Mutations in a minibinder against an anti-sigma factor antagonist

The target is an anti-sigma factor antagonist from Nocardiopsaceae.

Target sequence: MCQLEVGISDRDGYTVMRLRGELDLASVDRFEQTAGTTEIVYGPRMLVDLTELSFIDSVGLGALARLHRRLVRGGGALTVVVPPGKIDRIFHYSGLKQAMDIRQPPE

Starting binder sequence: MKVKRVAGYEVLYIERAKSPNARYLFVLAKEKDGRRVRALFTLYKDGKLYQLSVEGDPDGEDFGELEVYVEDEELLLEAMAEVLEAL

Modelled complex:
């Protein structure tokens, strides 16, 4: 079993990629391949939902940054939903909240 | 590991990673020309050191990436310093 599972669902005007497991060196290629295919099939407006993600490192953060740049360049947008706890602290200290549309999950 | 500064960057966060491949995650920051530059490192078990830099004002999204190899873990801080000095 791969340590990253990606679920795709369509919303009005954007696509949701829900991640479960770990986004790191071992899984980043699968994430990027899926995101690329999703953009081609569904368009450049995406939400990446990390609420079930258990681990991320700088390679994973880099992949999100690259996706953001690609989608914006294509006339779209990226929103990332970040769970509370350790992953939120990594995003907080990284400064990515200043550079990207990072949101908390709805309560 | 207790490290407060590397090459003039303040260490904001250190984690001994609990993953199959990663050993350490670092987040550091420095004020440069009125802007806050942040650098993130992951040291992997195979010696790869991956760096992501995040630099920007409120209107910009500047990202840089670099990958180097660290032959010996005790050279980690020296390798990080070398990368940070090039930013």
């Amino acid at each position: 079993m791969c340590q990253l599972e990606v679920g795709i669902s369509d919303r009005d005007g954007y696509t949701v990629m829900r991640l479960r497991g770990e986004l790191d060196l071992a899984s980043v290629d699968r994430f990027e391949q899926t995101a690329g295919t999703t953009e081609i099939v569904y368009g450049p407006r995406m939400l990446v939902d990390l609420t079930e993600l258990s681990f991320i490192d700088s390679v994973g953060l880099g992949a999100l940054a690259r996706l953001h740049r690609r989608l914006v360049r294509g006339g779209g947008a990226l929103t990332v939903v970040v769970p509370p706890g350790k992953i939120d602290r990594i995003f907080h200290y990284s400064g990515l909240k200043q550079a990207m549309d990072i949101r908390q999950p709805p309560e | 590991m207790k490290v407060k500064r590397v090459a003039g960057y303040e260490v904001l966060y250190i984690e001994r990673a609990k993953s199959p491949n990663a050993r350490y995650l670092f987040v550091l920051a420095k004020e440069k020309d009125g802007r806050r530059v942040r650098a993130l490192f992951t040291l992997y078990k195979d010696g790869k050191l991956y760096q992501l830099s995040v630099e920007g004002d409120p209107d910009g999204e500047d990202f840089g990436e670099l990958e180097v190899y660290v032959e010996d873990e005790e050279l980690l801080l020296e390798a990080m310093a070398e990368v940070l000095e090039a930013l």

Every structure described here, and every gain or loss in binding, is computed rather than measured.

Does binding survive the binder mutation R38F intact? No, it is predicted to weaken. R38, on strand 3, hydrogen-bonds to the backbone of target Y93 and rests against target S94 and G95. Phenylalanine's side chain cannot make that bond, which may explain the loss, though the variant has no reliable modelled position. The starting design remains the baseline.

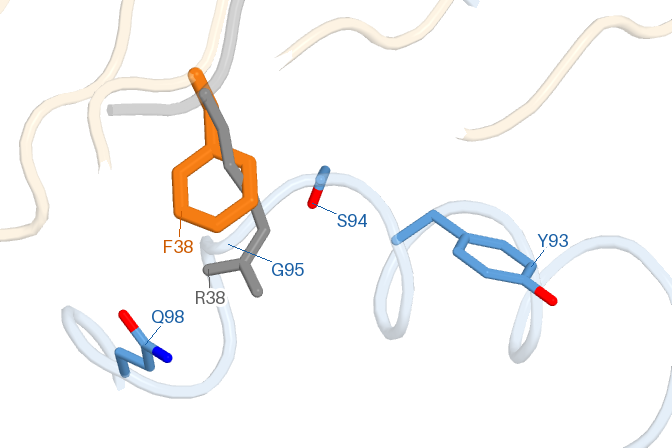
R38F beside target Y93, S94 and G95, with the old side chain gray, the new one orange and target residues blue. These views use one predicted model apiece and draw its polar contacts as dashes; the text follows the consensus of the predictions, so the two can differ.

After E61F, how well does the binder bind? Much better than before, by prediction. On strand 5, E61 only grazes target R69, whereas F61 lies against target L96 and A99, probably covering a hydrophobic patch that suits glutamate poorly. Binder D62 also gains a salt bridge with target R69. This variant becomes the baseline.

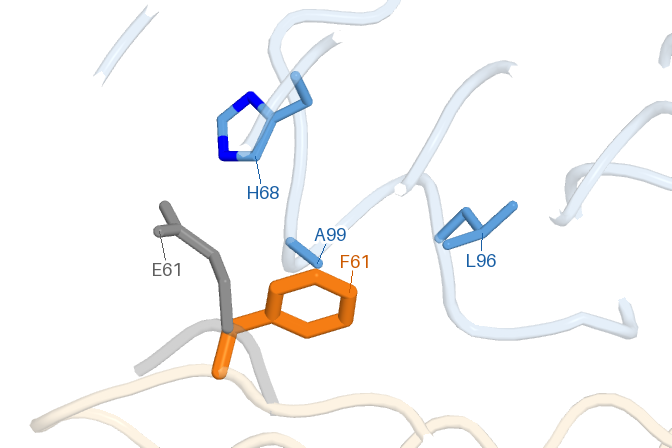
E61F with target H68, L96 and A99.

Does R38L help or harm binding? It harms predicted binding severely. Leucine has no side-chain donor to replace arginine's hydrogen bond to the backbone of target Y93, and the variant cannot be placed with confidence. A hydrophobic residue seems a poor substitute here.

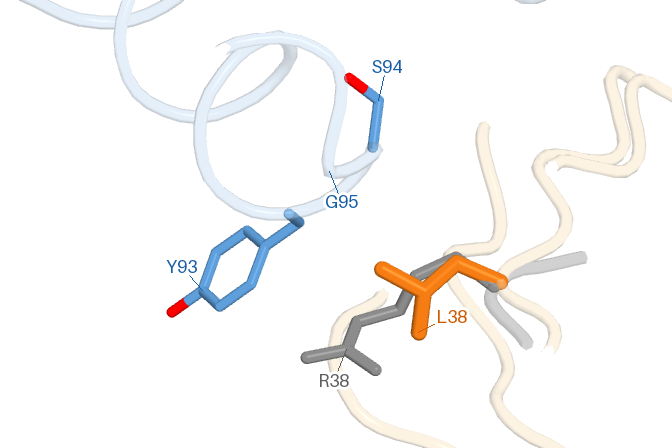
R38L near target Y93, S94 and G95.

Is the variant with R38N and E65D a stronger binder than the baseline, or a weaker one? A far weaker one, as modelled. N38 keeps the bond to target Y93 but leaves target S94, D65 loses the salt bridge to target R66, and the binder shifts. Both shorter side chains may lack reach, but this trial cannot separate their effects.

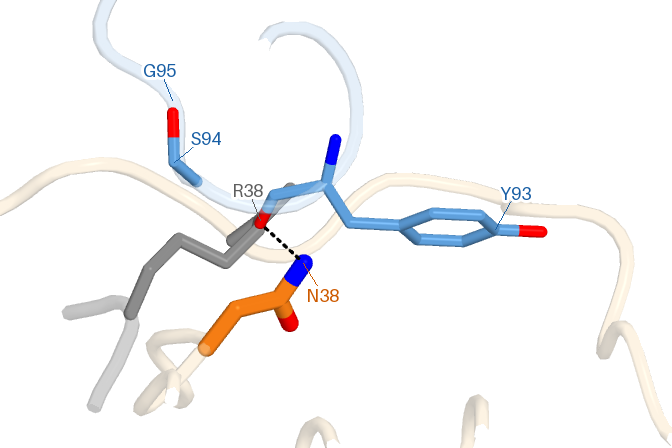
R38N with target Y93, S94 and G95.

Does binding come through F63I intact? No, it is expected to weaken. F63, on strand 5, spans A65, R66 and R69 of a target helix, while isoleucine meets only A65 and R69. The broad ring probably covers this surface better than a smaller, branched side chain.

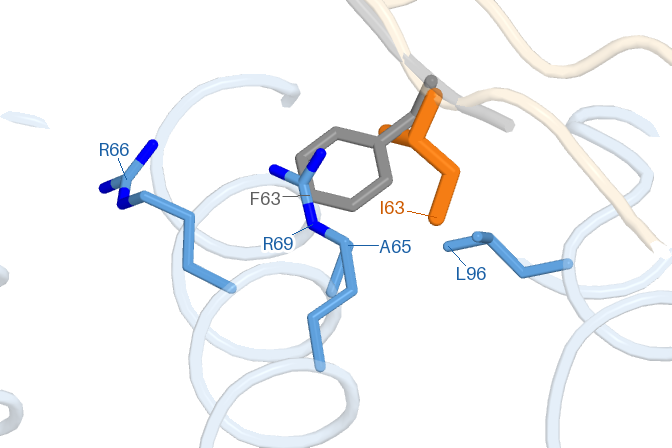
F63I among target A65, R66, R69 and L96.

How well does the binder bind after P20W and F63E? Far less well, the prediction says. W20 adds a loop contact with target A26, and E63 trades the ring's packing along the helix for a salt bridge with target R66. Given the F63I result, lost packing is a plausible cause, although W20 may contribute.

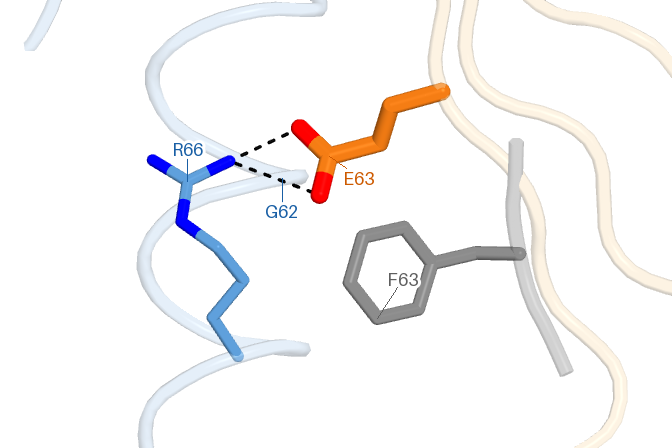
F63E near target G62 and R66, with the old binder laid onto the new pose.

Is E65R a help or a harm? A harm to predicted binding. E65 forms a salt bridge with target R66, while R65 finds no lasting partner. Reversing the charge removes an attraction and may add repulsion, and binder Y50 also loses its hold on target S58. The baseline still carries only E61F.

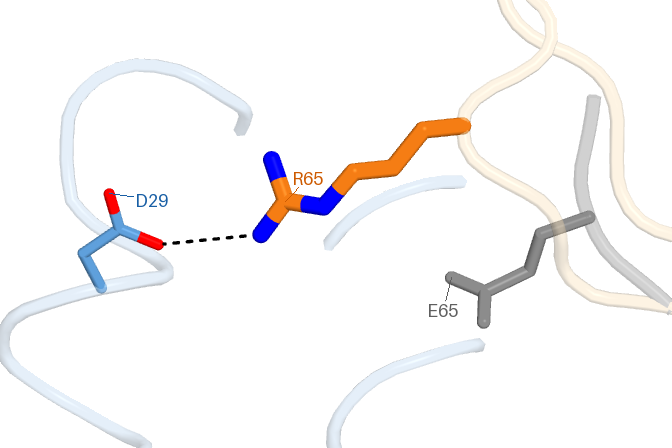
E65R and target D29, with the old binder laid onto the new pose.

Do P20R and D46S together make a stronger binder or a weaker one? A stronger one, by prediction. Neither original loop residue contacts the target steadily, nor does S46, but R20 makes a backbone hydrogen bond to target E22. Binder N21 gains a hydrogen bond to target D24, and binder Y44 one to the backbone of target L25. The loop around R20 may sit better, though neither mutation is tested alone. Both join the baseline.

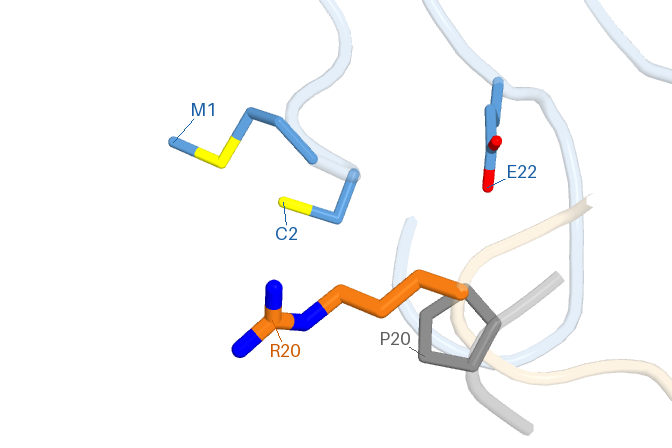
P20R with target M1, C2 and E22.

Does binding survive N21Y with T42L? No, it is computed to weaken sharply, and no dependable bound arrangement emerges. In the baseline, N21 bonds to target D24, while T42 sits against target D57 and hydrogen-bonds with target S58. Leucine lacks threonine's hydroxyl and tyrosine is much bulkier than asparagine, so either could upset these polar contacts.

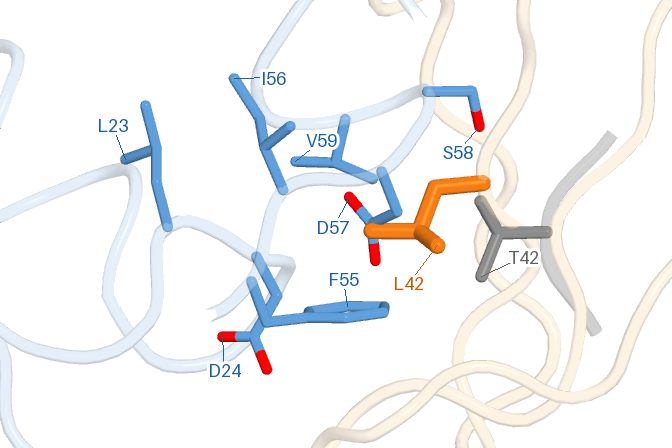
T42L near target D57, S58 and V59, with the variant laid onto the earlier design's pose.

After Y13D and E15T, how does the binder fare? It is expected to bind less well. On strand 1, Y13 lies against target I90 and Y93. D13 keeps the Y93 contact and pairs with target R89, but gives up I90, while T15 loses glutamate's salt bridge to target K86. The new charge pair apparently cannot repay the combined losses.

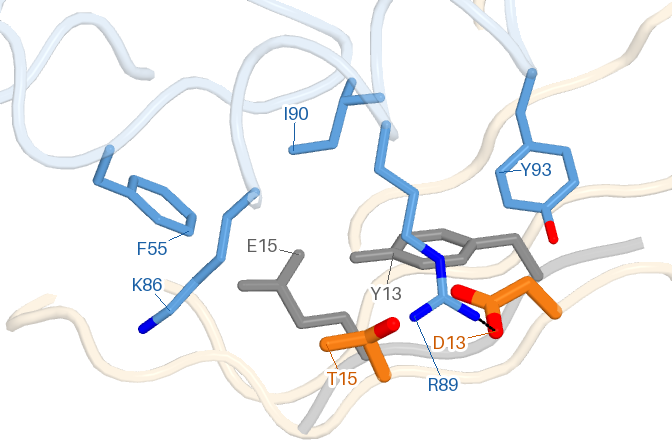
Y13D and E15T with target K86, R89, I90 and Y93.

Does L52V help binding or hurt it? It is predicted to hurt. L52, on strand 4, reaches target L61 and G62, whereas the shorter valine touches target S58 instead. Binder F63 also slips off target R66 and R69, suggesting that leucine supports the neighboring packing too.

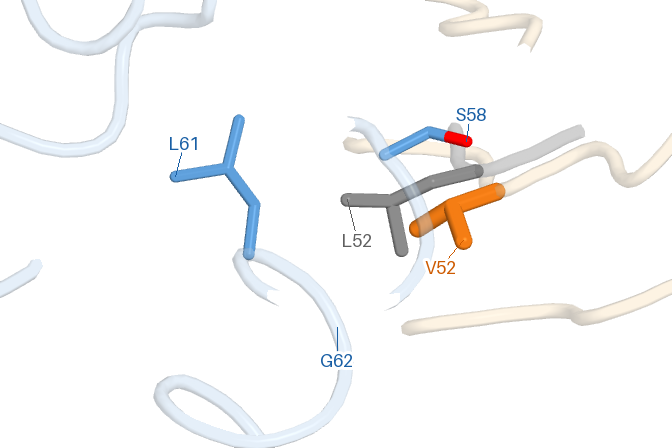
L52V beside target S58, L61 and G62.

Which describes the L40K variant, stronger or weaker than the baseline? Much weaker, in the prediction. L40, on strand 3, rests on target S94. The variant's placement is too uncertain to assign contacts, but the cost of burying a charge within the interface is a reasonable explanation.

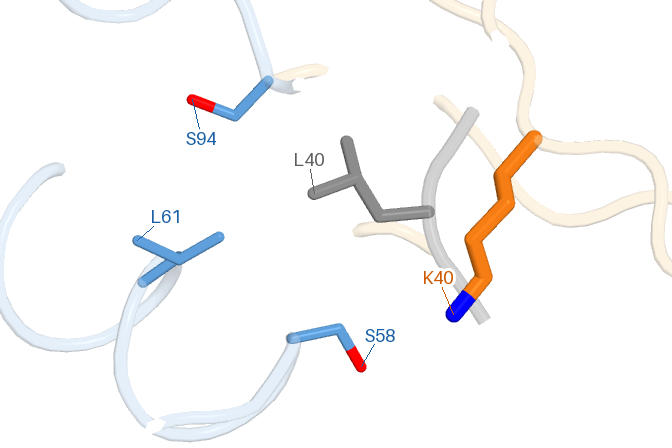
L40K with target S58, L61 and S94.

Is binding intact after Y13E and L52F? No, modelled binding weakens. Like D13, E13 pairs with target R89 and keeps target Y93 but loses target I90. F52 retains leucine's contacts and adds target S58, A65 and L96, while binder F61 loses contact with target A65 and R69. Removing the tyrosine, crowding by the new ring, or both could be responsible.

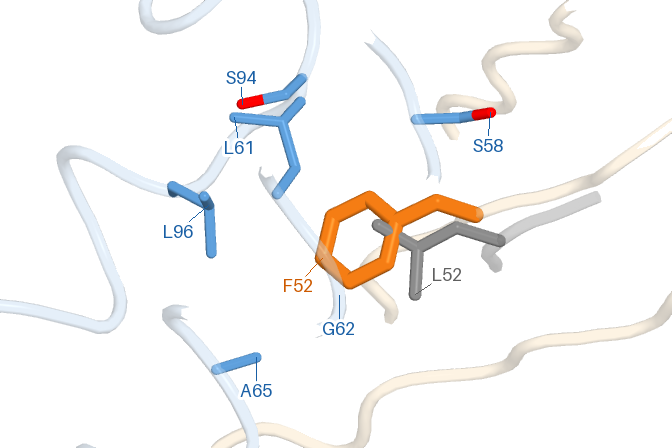
L52F among target S58, L61, G62, A65 and L96.

With N21H and G56K, how well does the binder bind? Better than before, as computed. H21 exchanges a hydrogen bond to target D24 for packing against target A26, and position 56 has no stable target contact before or after. Elsewhere, binder Y44, F61 and F63 gain contacts with target D57, Q98 and L96 respectively, although binder R20 loses its bond. The benefit may be indirect, and the contacts do not show which mutation supplies it. Both enter the baseline.

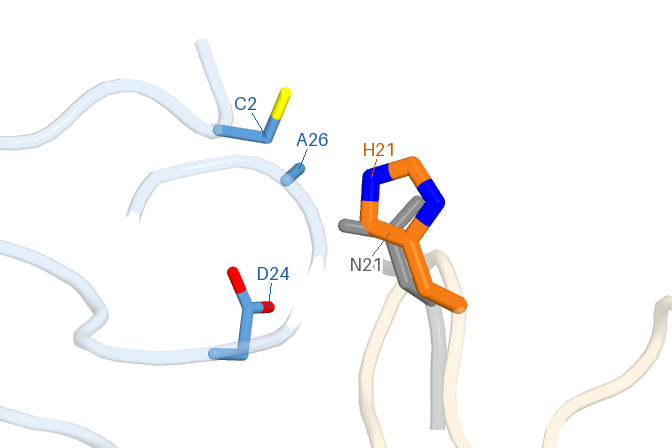
N21H with target C2, D24 and A26.

Do F61E and L66V help or harm? They harm predicted binding. F61 touches target Q98 and A99, and the restored glutamate keeps only A99. Neither leucine nor valine at binder position 66 engages the target steadily. The result agrees with the earlier gain from E61F, though L66V could matter through the binder's fold.

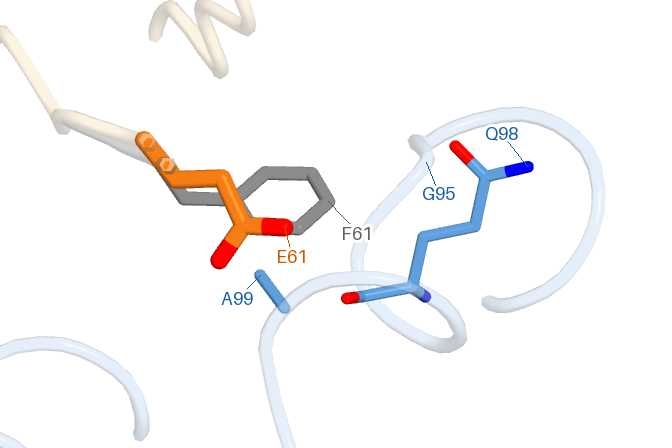
F61E near target G95, Q98 and A99.

Is the binder stronger or weaker with R38N and F61D? Weaker, by prediction. N38 again keeps the bond to target Y93 without touching target S94, and D61 gives up packing on target Q98 and A99 for a salt bridge with target R69. Lost packing at either position may outweigh the new charge pair, and the baseline stands.

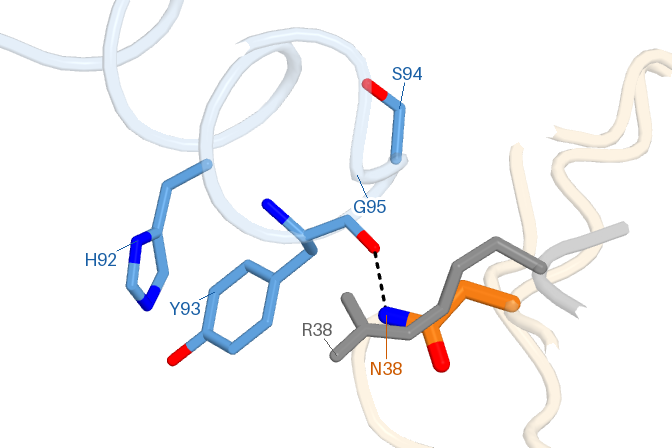
R38N beside target H92, Y93, S94 and G95.

The best design overall carries P20R, N21H, D46S, G56K and E61F. It is predicted to bind far better than the starting design, with a confidently modelled interface.

Final binder sequence: MKVKRVAGYEVLYIERAKSRHARYLFVLAKEKDGRRVRALFTLYKSGKLYQLSVEKDPDGFDFGELEVYVEDEELLLEAMAEVLEAL

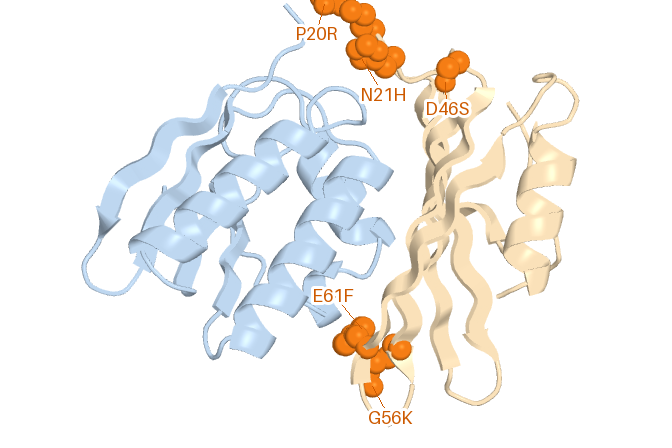
The whole final complex, with the target pale blue, the binder pale orange and side chains that differ from the start as orange spheres.

The predictions favor a binder whose strands lay hydrophobic side chains against the target's helices. The clearest gain is phenylalanine at binder position 61, near target Q98 and A99. Single mutations also favor phenylalanine over isoleucine at 63, leucine over valine at 52 and leucine over lysine at 40. Among the binder's polar residues, they favor arginine at 38, reaching the backbone of target Y93, and glutamate at 65, facing target R66.

Paired mutations give less certain support for keeping binder Y13 on target I90 and Y93, binder E15 beside target K86 and binder T42 bonded to target S58, and for including R20 and H21 in the binder's loop along with S46 and K56. The predictions argue against making position 38 hydrophobic, reversing the charge at 65, or trading an aromatic residue at 13, 61 or 63 for an acidic one, even when a new salt bridge forms.